Design review of an antibody Fv against quinol monooxygenase YgiN

The binder covered a largely helical surface of the bacterial quinol monooxygenase YgiN, extending onto nearby loops and a strand. Acidic and polar side chains lay there beside exposed hydrophobic ones. Nothing was measured in the lab: both the structures and the effect of each substitution were computed predictions.

Target sequence: MVKLAILAKLEAKPGKENELAELLINALPLVQQELGTVSWYALKLGPTTFGIFDTFESEESRQTHLSGKLVAALMSAADDLFEPEPSIELAEIIAFK

Starting design: VH: EVQLVESGGGLVQPGGSLRLSCAASGYRFRWHPIHWVRQAPGKGLEWVGMILPVTGYTRFNPNFKDRFTISADTSKNTAYLQMNSLRAEDTAVYYCATGDHGDFGFAYWGQGTLVTVSS VL: DIQMTQSPSSLSASVGDRVTITCKSSQSLYDEDYKKDKLAWYQQKPGKAPKLLIYWASSLESGVPSRFSGSGSGTDFTLTISSLQPEDFATYYCQQQGPLDATFGQGTKVEIK

The two are predicted to dock like this:
Amino acid sequence: MVKLAILAKLEAKPGKENELAELLINALPLVQQELGTVSWYALKLGPTTFGIFDTFESEESRQTHLSGKLVAALMSAADDLFEPEPSIELAEIIAFK
Amino acid sequence: EVQLVESGGGLVQPGGSLRLSCAASGYRFRWHPIHWVRQAPGKGLEWVGMILPVTGYTRFNPNFKDRFTISADTSKNTAYLQMNSLRAEDTAVYYCATGDHGDFGFAYWGQGTLVTVSS
Amino acid sequence: DIQMTQSPSSLSASVGDRVTITCKSSQSLYDEDYKKDKLAWYQQKPGKAPKLLIYWASSLESGVPSRFSGSGSGTDFTLTISSLQPEDFATYYCQQQGPLDATFGQGTKVEIK
């Protein structure tokens, strides 16, 4: 039963919007390896703005995700694709379906 | 190039407090766990705890009974180990360490800073 | 909590000898998602910080001589030095590492005769 989430926002550099979208689409296999990440959504919030919403059953799983291969891949691409670094909000899930 | 530099060690009396610093450079400090590891004279390595700087989340070796805290200042790329109610058995060299590219293992270590607890 | 036990606690060997150090964990270190064991080996010389030798049980860290190798799986792991050199006088540690914690073995001191 999910209890926790991360809401992240990424701003693509000018002209890198499609490349960032592709990175997020191609990151799915990395997050599929994370048993503790219950759901994961890559979102397009506007022409240059992207989001990630993901859910967890425990704080340990949430912190493990932030230390995982997906986040490492995003940060290795940061200088080329987006600026500033992602903003993240740690959230408690109060209702779900 | 990844570098970690500890500082703040020294002589302190039992019951005292000391704050150690680990200045980091050459990588994105906020996004990688950083660990404290200590070694008493003539003894093995003992994991103290960790922080993930982006969230401030910490974990500790249960042997420290909440006498130690770990914090980070992401604007200075620096992690801290606050040690309170120090005892003679806390005498050790204290290292900070981190991994590489999400890979397993502590690939990078500082030089260590010596804490001596004696009257 | 995972306990890590090394053996022997110390050993003496001559230059050129094959040296084997074992490490046992109280629980399996195998990661089903990565298909690898969550175990590392370190070398530490007196007065110096530890140096990573092996990660994921058998992967050699960059710049580490090929005479070092790691093997084993599950709960039983081995560090091998195929031909001991004078610079290999050191203490060796195994370590399990979770995403948010770590545990070291007690160490094995290798003395060169």
């Amino acid at each position: 039963m999910v209890k926790l989430a991360i809401l992240a926002k990424l701003e693509a550099k000018p002209g890198k919007e499609n490349e960032l979208a592709e990175l997020l689409i191609n990151a799915l296999p990395l997050v599929q390896q994370e048993l503790g990440t219950v759901s994961w959504y890559a979102l397009k919030l506007g022409p240059t703005t992207f989001g990630i919403f993901d859910t967890f059953e425990s704080e340990e799983s949430r912190q493990t995700h932030l230390s995982g291969k997906l986040v490492a891949a995003l940060m290795s691409a940061a200088d080329d694709l987006f600026e500033p670094e992602p903003s993240i909000e740690l959230a408690e899930i109060i209702a779900f379906k | 190039e990844v570098q970690l530099v500890e500082s703040g060690g020294g002589l302190v009396q039992p019951g005292g407090s000391l704050r150690l610093s680990c200045a980091a450079s050459g990588y994105r400090f906020r996004w990688h766990p950083i660990h404290w590891v200590r070694q008493a004279p003539g003894k093995g390595l003992e994991w103290v705890g960790m922080i993930l700087p982006v969230t401030g989340y910490t974990r500790f070796n249960p042997n420290f009974k909440d006498r130690f805290t770990i914090s980070a200042d992401t604007s200075k790329n620096t992690a801290y180990l606050q040690m309170n109610s120090l005892r003679a058995e806390d005498t050790a060299v204290y290292y900070c360490a981190t991994g590489d590219h999400g890979d397993f293992g502590f690939a990078y270590w500082g030089q260590g800073t010596l804490v001596t607890v004696s009257s | 909590d995972i306990q890590m036990t090394q053996s022997p606690s110390s050993l003496s060997a001559s230059v050129g000898d094959r040296v084997t150090i074992t490490c046992k964990s109280s629980q399996s270190l195998y990661d089903e998602d990565y298909k690898k064991d969550k175990l590392a080996w370190y070398q530490q010389k007196p007065g110096k910080a530890p140096k990573l030798l092996i990660y994921w049980a058998s992967s050699l860290e960059s710049g580490v001589p090929s005479r070092f190798s790691g093997s084993g799986s599950g709960t039983d792991f081995t560090l091998t030095i195929s031909s001991l050199q004078p610079e290999d006088f050191a203490t060796y540690y195994c370590q399990q590492q979770g995403p948010l914690d770590a545990t070291f073995g007690q160490g094995t001191k290798v003395e060169i005769k």

Numbering is sequential along each chain rather than by an antibody scheme. Binder residues are labelled VH or VL, and all others belong to the target. At the start, CDR-H1 lay over Met75, Asp79 and Glu85, while CDR-H2 stretched from Glu59 and Gln63 to Ile88 and Leu90. CDR-L1 met Gln33, Leu35 and Lys69, and CDR-L3 met Glu60, Gln63 and Thr64. Each candidate was built on and compared with the baseline, the best design up to that point.

Candidate 1. VH arginine 30 to lysine, together with VH histidine 101 to methionine, improved predicted binding. VH Lys30 only grazed Glu85, where the arginine had formed a salt bridge. In CDR-H3, the histidine had scarcely reached Ala72, whereas the methionine rested against Val71, Ala72 and Met75, a nonpolar patch suited to a flexible, greasy side chain. VH Gly102 also gained a backbone-to-backbone hydrogen bond with Ser67. Neither substitution could be credited alone, and both entered the baseline.

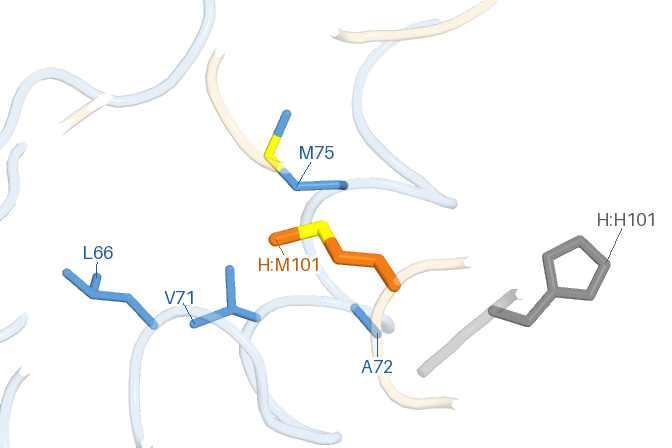
VH histidine 101 to methionine beside Leu66, Val71, Ala72 and Met75, with the old side chain gray, the new one orange and target residues blue. In every panel, a dashed line is a polar contact in that particular model; the discussion ignores those that don't recur across predictions.

Candidate 2. With VH proline 33 to isoleucine and VH threonine 55 to leucine, the design came out far behind in the prediction. VH Pro33 had touched Ser67, and VH Thr55 had hydrogen-bonded to Gln63 while contacting it and Leu90. The model could not place the variant reliably. Losing either the proline's rigidity or the threonine's hydroxyl might have been responsible, and the pair was dropped.

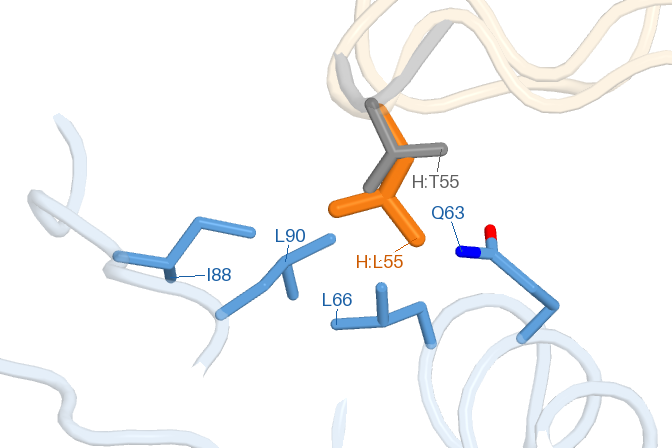
VH threonine 55 to leucine, overlaid on the baseline's pose, with Gln63, Leu66, Ile88 and Leu90.

Candidate 3. VL glutamate 32 to leucine left predicted binding essentially unchanged. The glutamate, in CDR-L1, had only brushed Leu35, and the leucine settled against it. Two leucines are a natural match, but this contact apparently added little, so VL Glu32 stayed.

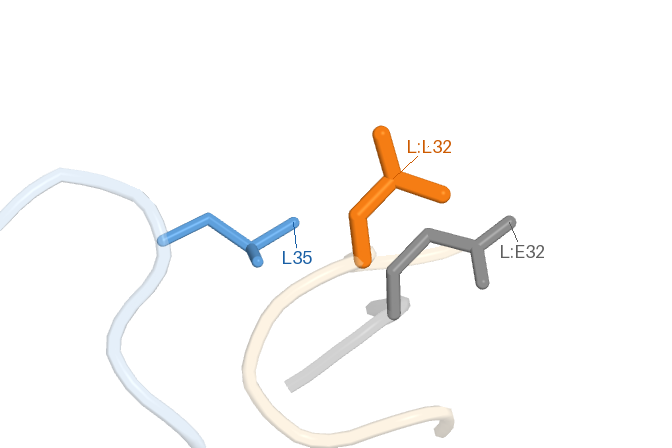
VL glutamate 32 to leucine next to Leu35.

Candidate 4. VL aspartate 33 to asparagine made no real difference in the prediction. Both side chains lay against Gln33, Glu34 and Leu35 and hydrogen-bonded to the Leu35 backbone, and the asparagine added a bond to the Gln33 backbone. The negative charge therefore seemed dispensable when shape and polarity were preserved. The baseline kept the aspartate.

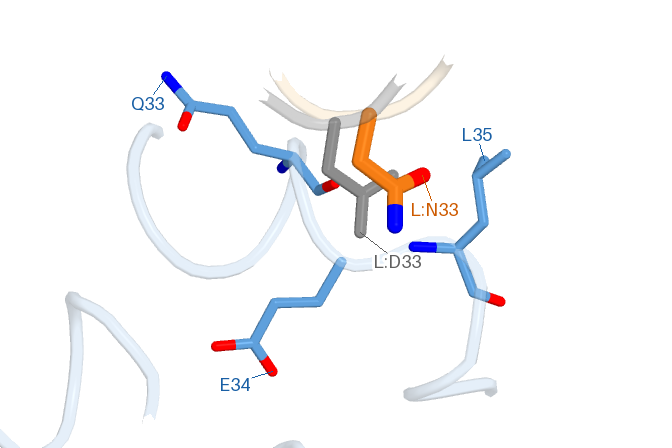
VL aspartate 33 to asparagine with Gln33, Glu34 and Leu35.

Candidate 5. VH tryptophan 31 to asparagine was predicted to diminish binding sharply. The tryptophan in CDR-H1 had covered Val71, Met75 and Ile88 and donated a hydrogen bond to Glu85. Without it, no dependable binding position emerged. Asparagine can donate such a bond, but it probably could not replace the broad ring spanning those hydrophobic residues. The tryptophan remained.

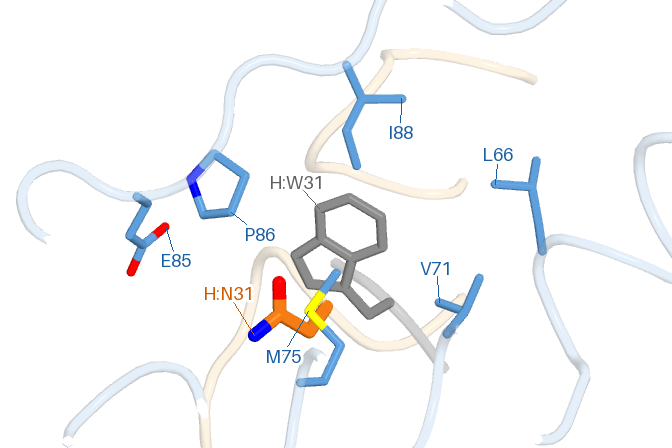
VH tryptophan 31 to asparagine among Leu66, Val71, Met75, Glu85, Pro86 and Ile88.

Candidate 6. VH valine 54 to lysine made the design much less likely to bind, by the model. The valine in CDR-H2 had sat against Ile88 on the target's strand, and so did the lysine, so the contacts alone did not explain the drop. A long, charged side chain may have been costly to bury against isoleucine. It was not kept.

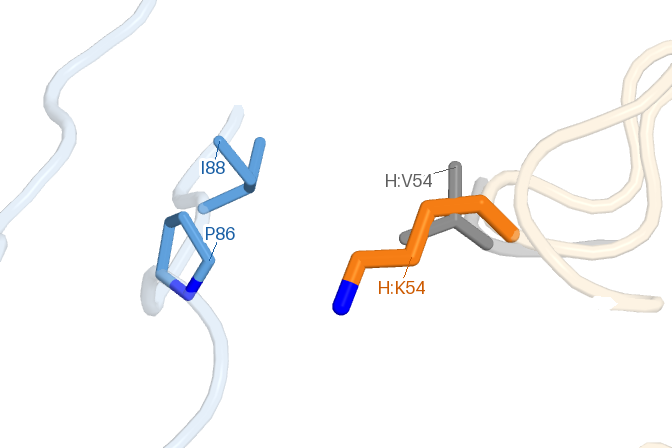
VH valine 54 to lysine near Pro86 and Ile88.

Candidate 7. After VH tyrosine 57 to alanine, predicted binding was greatly reduced. The tyrosine in CDR-H2 had lain along the helix at Glu59 and Gln63, and the model could not settle on an arrangement for the alanine variant. An aromatic face can cover the carbon stems of polar side chains, which a lone methyl group presumably failed to do. VH Tyr57 was retained.

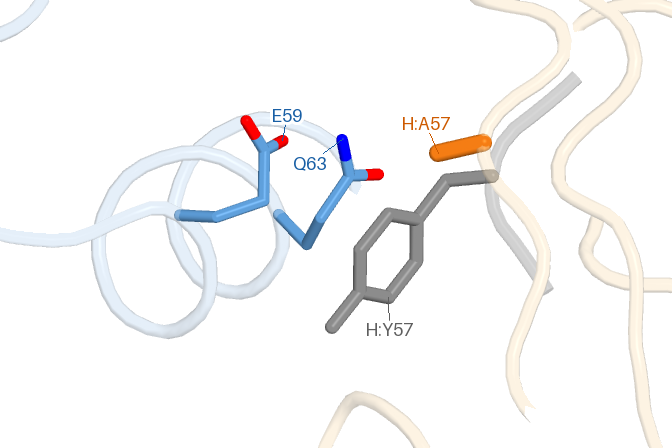
VH tyrosine 57 to alanine with Glu59 and Gln63.

Candidate 8. VH valine 54 to arginine put the design well behind in the prediction, by a wide margin. The valine's contact with Ile88 gave way to a complex too uncertain to interpret. Together with the lysine result, this suggested that the site disfavored long, positive side chains, although size and charge were not separated. The valine stayed.

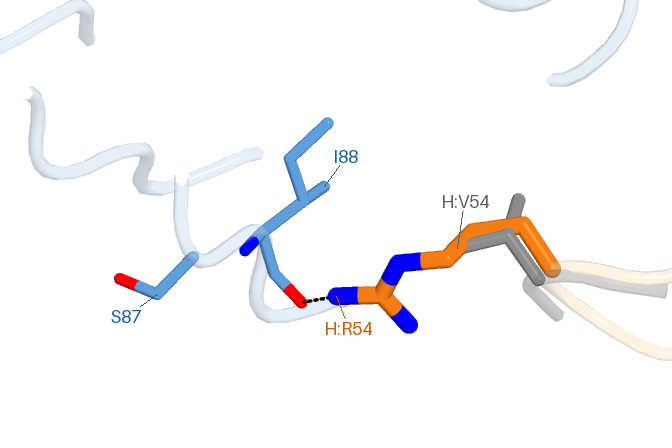
VH valine 54 to arginine near Ser87 and Ile88.

Candidate 9. VH glycine 99 to phenylalanine was predicted to boost binding. Neither residue at this CDR-H3 position touched the target consistently. Nearby, VH Phe104 came to rest on Ser67, while VH Pro33 left Ser67 and VH Met101 left Met75. The effect was probably indirect, perhaps because the ring braced or reshaped the loop. VH Phe99 joined the baseline.

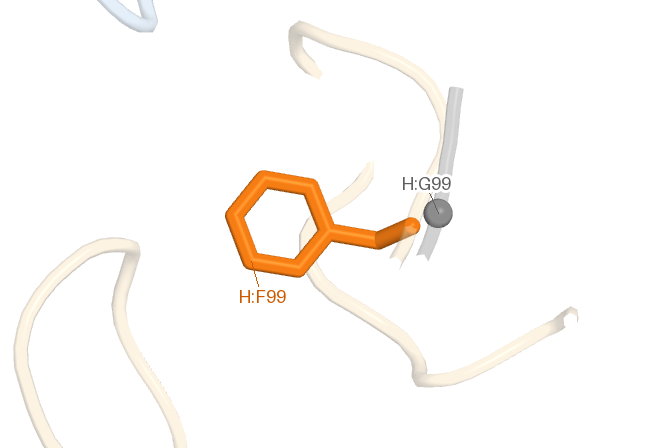
VH glycine 99 to phenylalanine, with no target residue near enough to be drawn.

Candidate 10. VL tyrosine 34 to tryptophan came out about level in the prediction. The larger ring in CDR-L1 kept the tyrosine's contact with Lys69 and also reached Gly68. VH Lys30 gained a salt bridge to Glu85, but VH Gly102 lost its backbone bond to Ser67. Either aromatic seemed adequate against the lysine, and the tyrosine was kept.

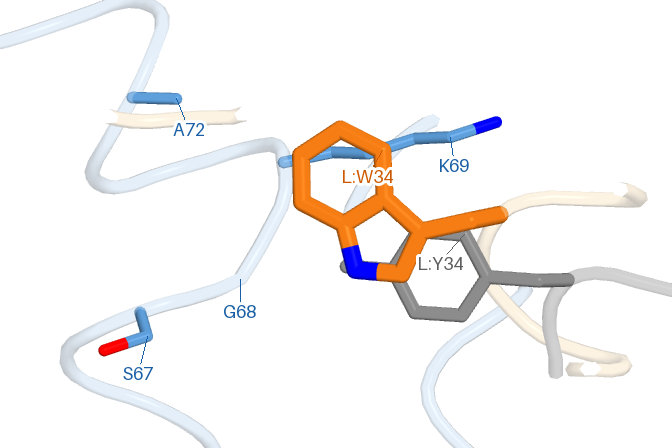
VL tyrosine 34 to tryptophan beside Ser67, Gly68, Lys69 and Ala72.

Candidate 11. VL aspartate 33 to leucine reduced predicted binding. The leucine still touched Gln33 and Glu34 but lost both the contact and the backbone hydrogen bond with Leu35, which VL Glu32 also stopped touching. New contacts from VH Lys30 to Glu85 and VH Met101 to Ser67 did not compensate. Since asparagine had been tolerated, exposed target backbone probably called for a polar partner here. The baseline stood.

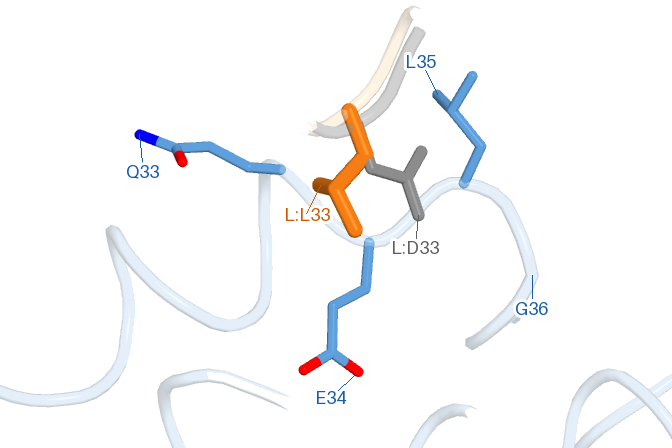
VL aspartate 33 to leucine with Gln33, Glu34, Leu35 and Gly36.

Candidate 12. VL leucine 100 to glutamate was predicted to diminish binding severely. Like the leucine, the glutamate in CDR-L3 lay against Glu60 and Gln63, but it brought a negative charge to an acidic stretch, making repulsion a likely cause. VH Thr55 shifted from Gln63 to Ile88, losing its hydrogen bond, and VL Asp33 left Gln33. VH Phe99 and VH Met101 newly touched Ser67. The substitution was discarded.

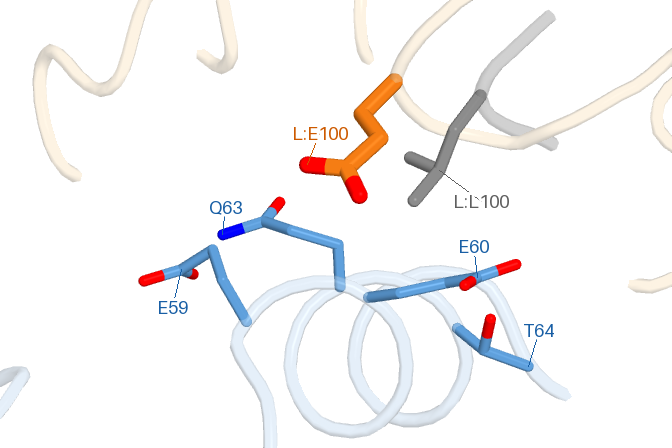
VL leucine 100 to glutamate facing Glu59, Glu60, Gln63 and Thr64.

Candidate 13. With VH aspartate 100 to asparagine, predicted binding was about the same. Neither side chain made lasting contact with the target, so the charge at this CDR-H3 position appeared to matter little. The aspartate remained.

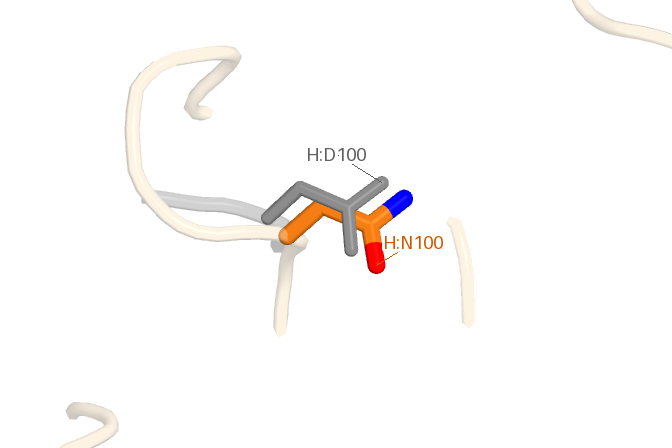
VH aspartate 100 to asparagine, with no target residue within drawing range.

Candidate 14. VH tyrosine 57 to histidine, combined with VL aspartate 33 to serine, came out behind in the prediction. The histidine preserved the contacts with Glu59 and Gln63. The shorter serine held on to Leu35 and its backbone but no longer reached Gln33 or Glu34. Elsewhere, VH Arg28 gained a hydrogen bond to the Met75 backbone, and VH Met101 touched Ser67. Either smaller side chain could have provided too little coverage, and neither was carried forward.

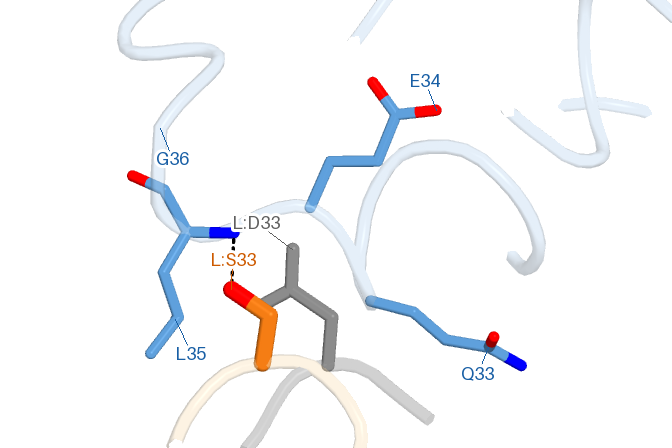
VL aspartate 33 to serine with Gln33, Glu34, Leu35 and Gly36.

Candidate 15. VH glycine 102 to proline made the design more likely to bind, by the model. The glycine's backbone hydrogen bond with Ser67 gave way to a proline ring resting on Lys69 and Ala72, while VH Met101 moved from Val71 to Ser67. Proline has no backbone NH to donate, but its nonpolar surface and its stiffening of CDR-H3 plausibly outweighed the lost bond. This became the baseline.

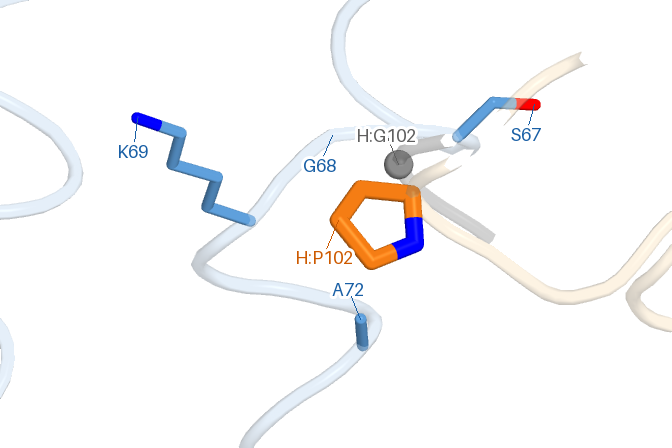
VH glycine 102 to proline beside Ser67, Gly68, Lys69 and Ala72.

Candidate 16. VH threonine 55 to aspartate lowered predicted binding. The aspartate still hydrogen-bonded to Gln63 and touched Leu90, but lost the threonine's snug fit against Gln63. VH Arg59 lost its salt bridge to Glu60, VH Pro102 left Ala72 and VH Phe104 left Ser67, although VH Lys30 paired with Glu85. The hydrogen bond alone seemed insufficient, perhaps because a carboxylate suited the neighboring leucine poorly. The threonine stayed.

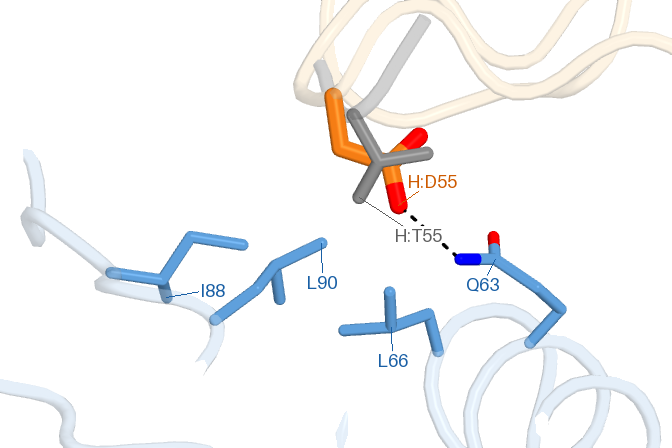
VH threonine 55 to aspartate among Gln63, Leu66, Ile88 and Leu90.

Candidate 15 was the best design overall, coming out far ahead of the start in the prediction, with a confidently modelled interface. It carried VH Lys30, VH Phe99, VH Met101 and VH Pro102.

Final design: VH: EVQLVESGGGLVQPGGSLRLSCAASGYRFKWHPIHWVRQAPGKGLEWVGMILPVTGYTRFNPNFKDRFTISADTSKNTAYLQMNSLRAEDTAVYYCATFDMPDFGFAYWGQGTLVTVSS VL: DIQMTQSPSSLSASVGDRVTITCKSSQSLYDEDYKKDKLAWYQQKPGKAPKLLIYWASSLESGVPSRFSGSGSGTDFTLTISSLQPEDFATYYCQQQGPLDATFGQGTKVEIK

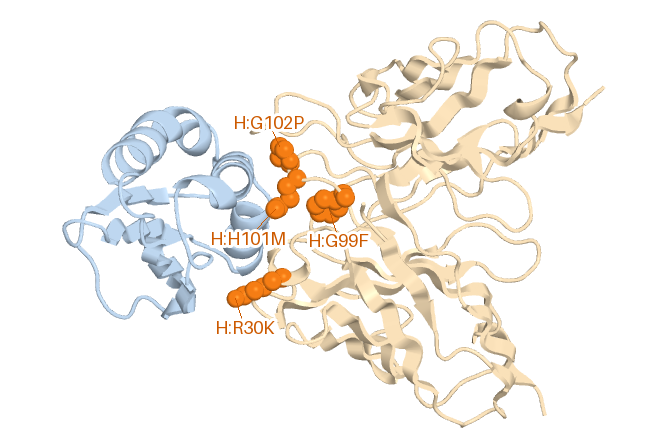
The whole final complex, with the target pale blue, the binder pale orange and side chains that differ from the start as orange spheres.

For this target, the predictions favored a large aromatic at VH 31, covering Met75 and Ile88 while hydrogen-bonding to Glu85, and a compact hydrophobe at VH 54 against Ile88. Along the helix bearing Gln63, they favored tyrosine at VH 57, the small, partly polar threonine at VH 55 and an uncharged leucine at VL 100. VL 33 suited aspartate or asparagine bonded to the Leu35 backbone, and VL 34 accepted tyrosine or tryptophan. VH Arg28 formed modelled salt bridges with Asp79 and Glu85, as did VH Arg59 with Glu60, though neither was varied.

The predicted room for improvement lay in CDR-H3, where phenylalanine at VH 99 and proline at VH 102 each helped in place of glycine, and methionine at VH 101 helped only as far as could be judged from a paired substitution. The predictions argued against shrinking VH Trp31 or VH Tyr57, placing long basic residues at VH 54, making VL 33 nonpolar, and putting acids at VH 55 or VL 100.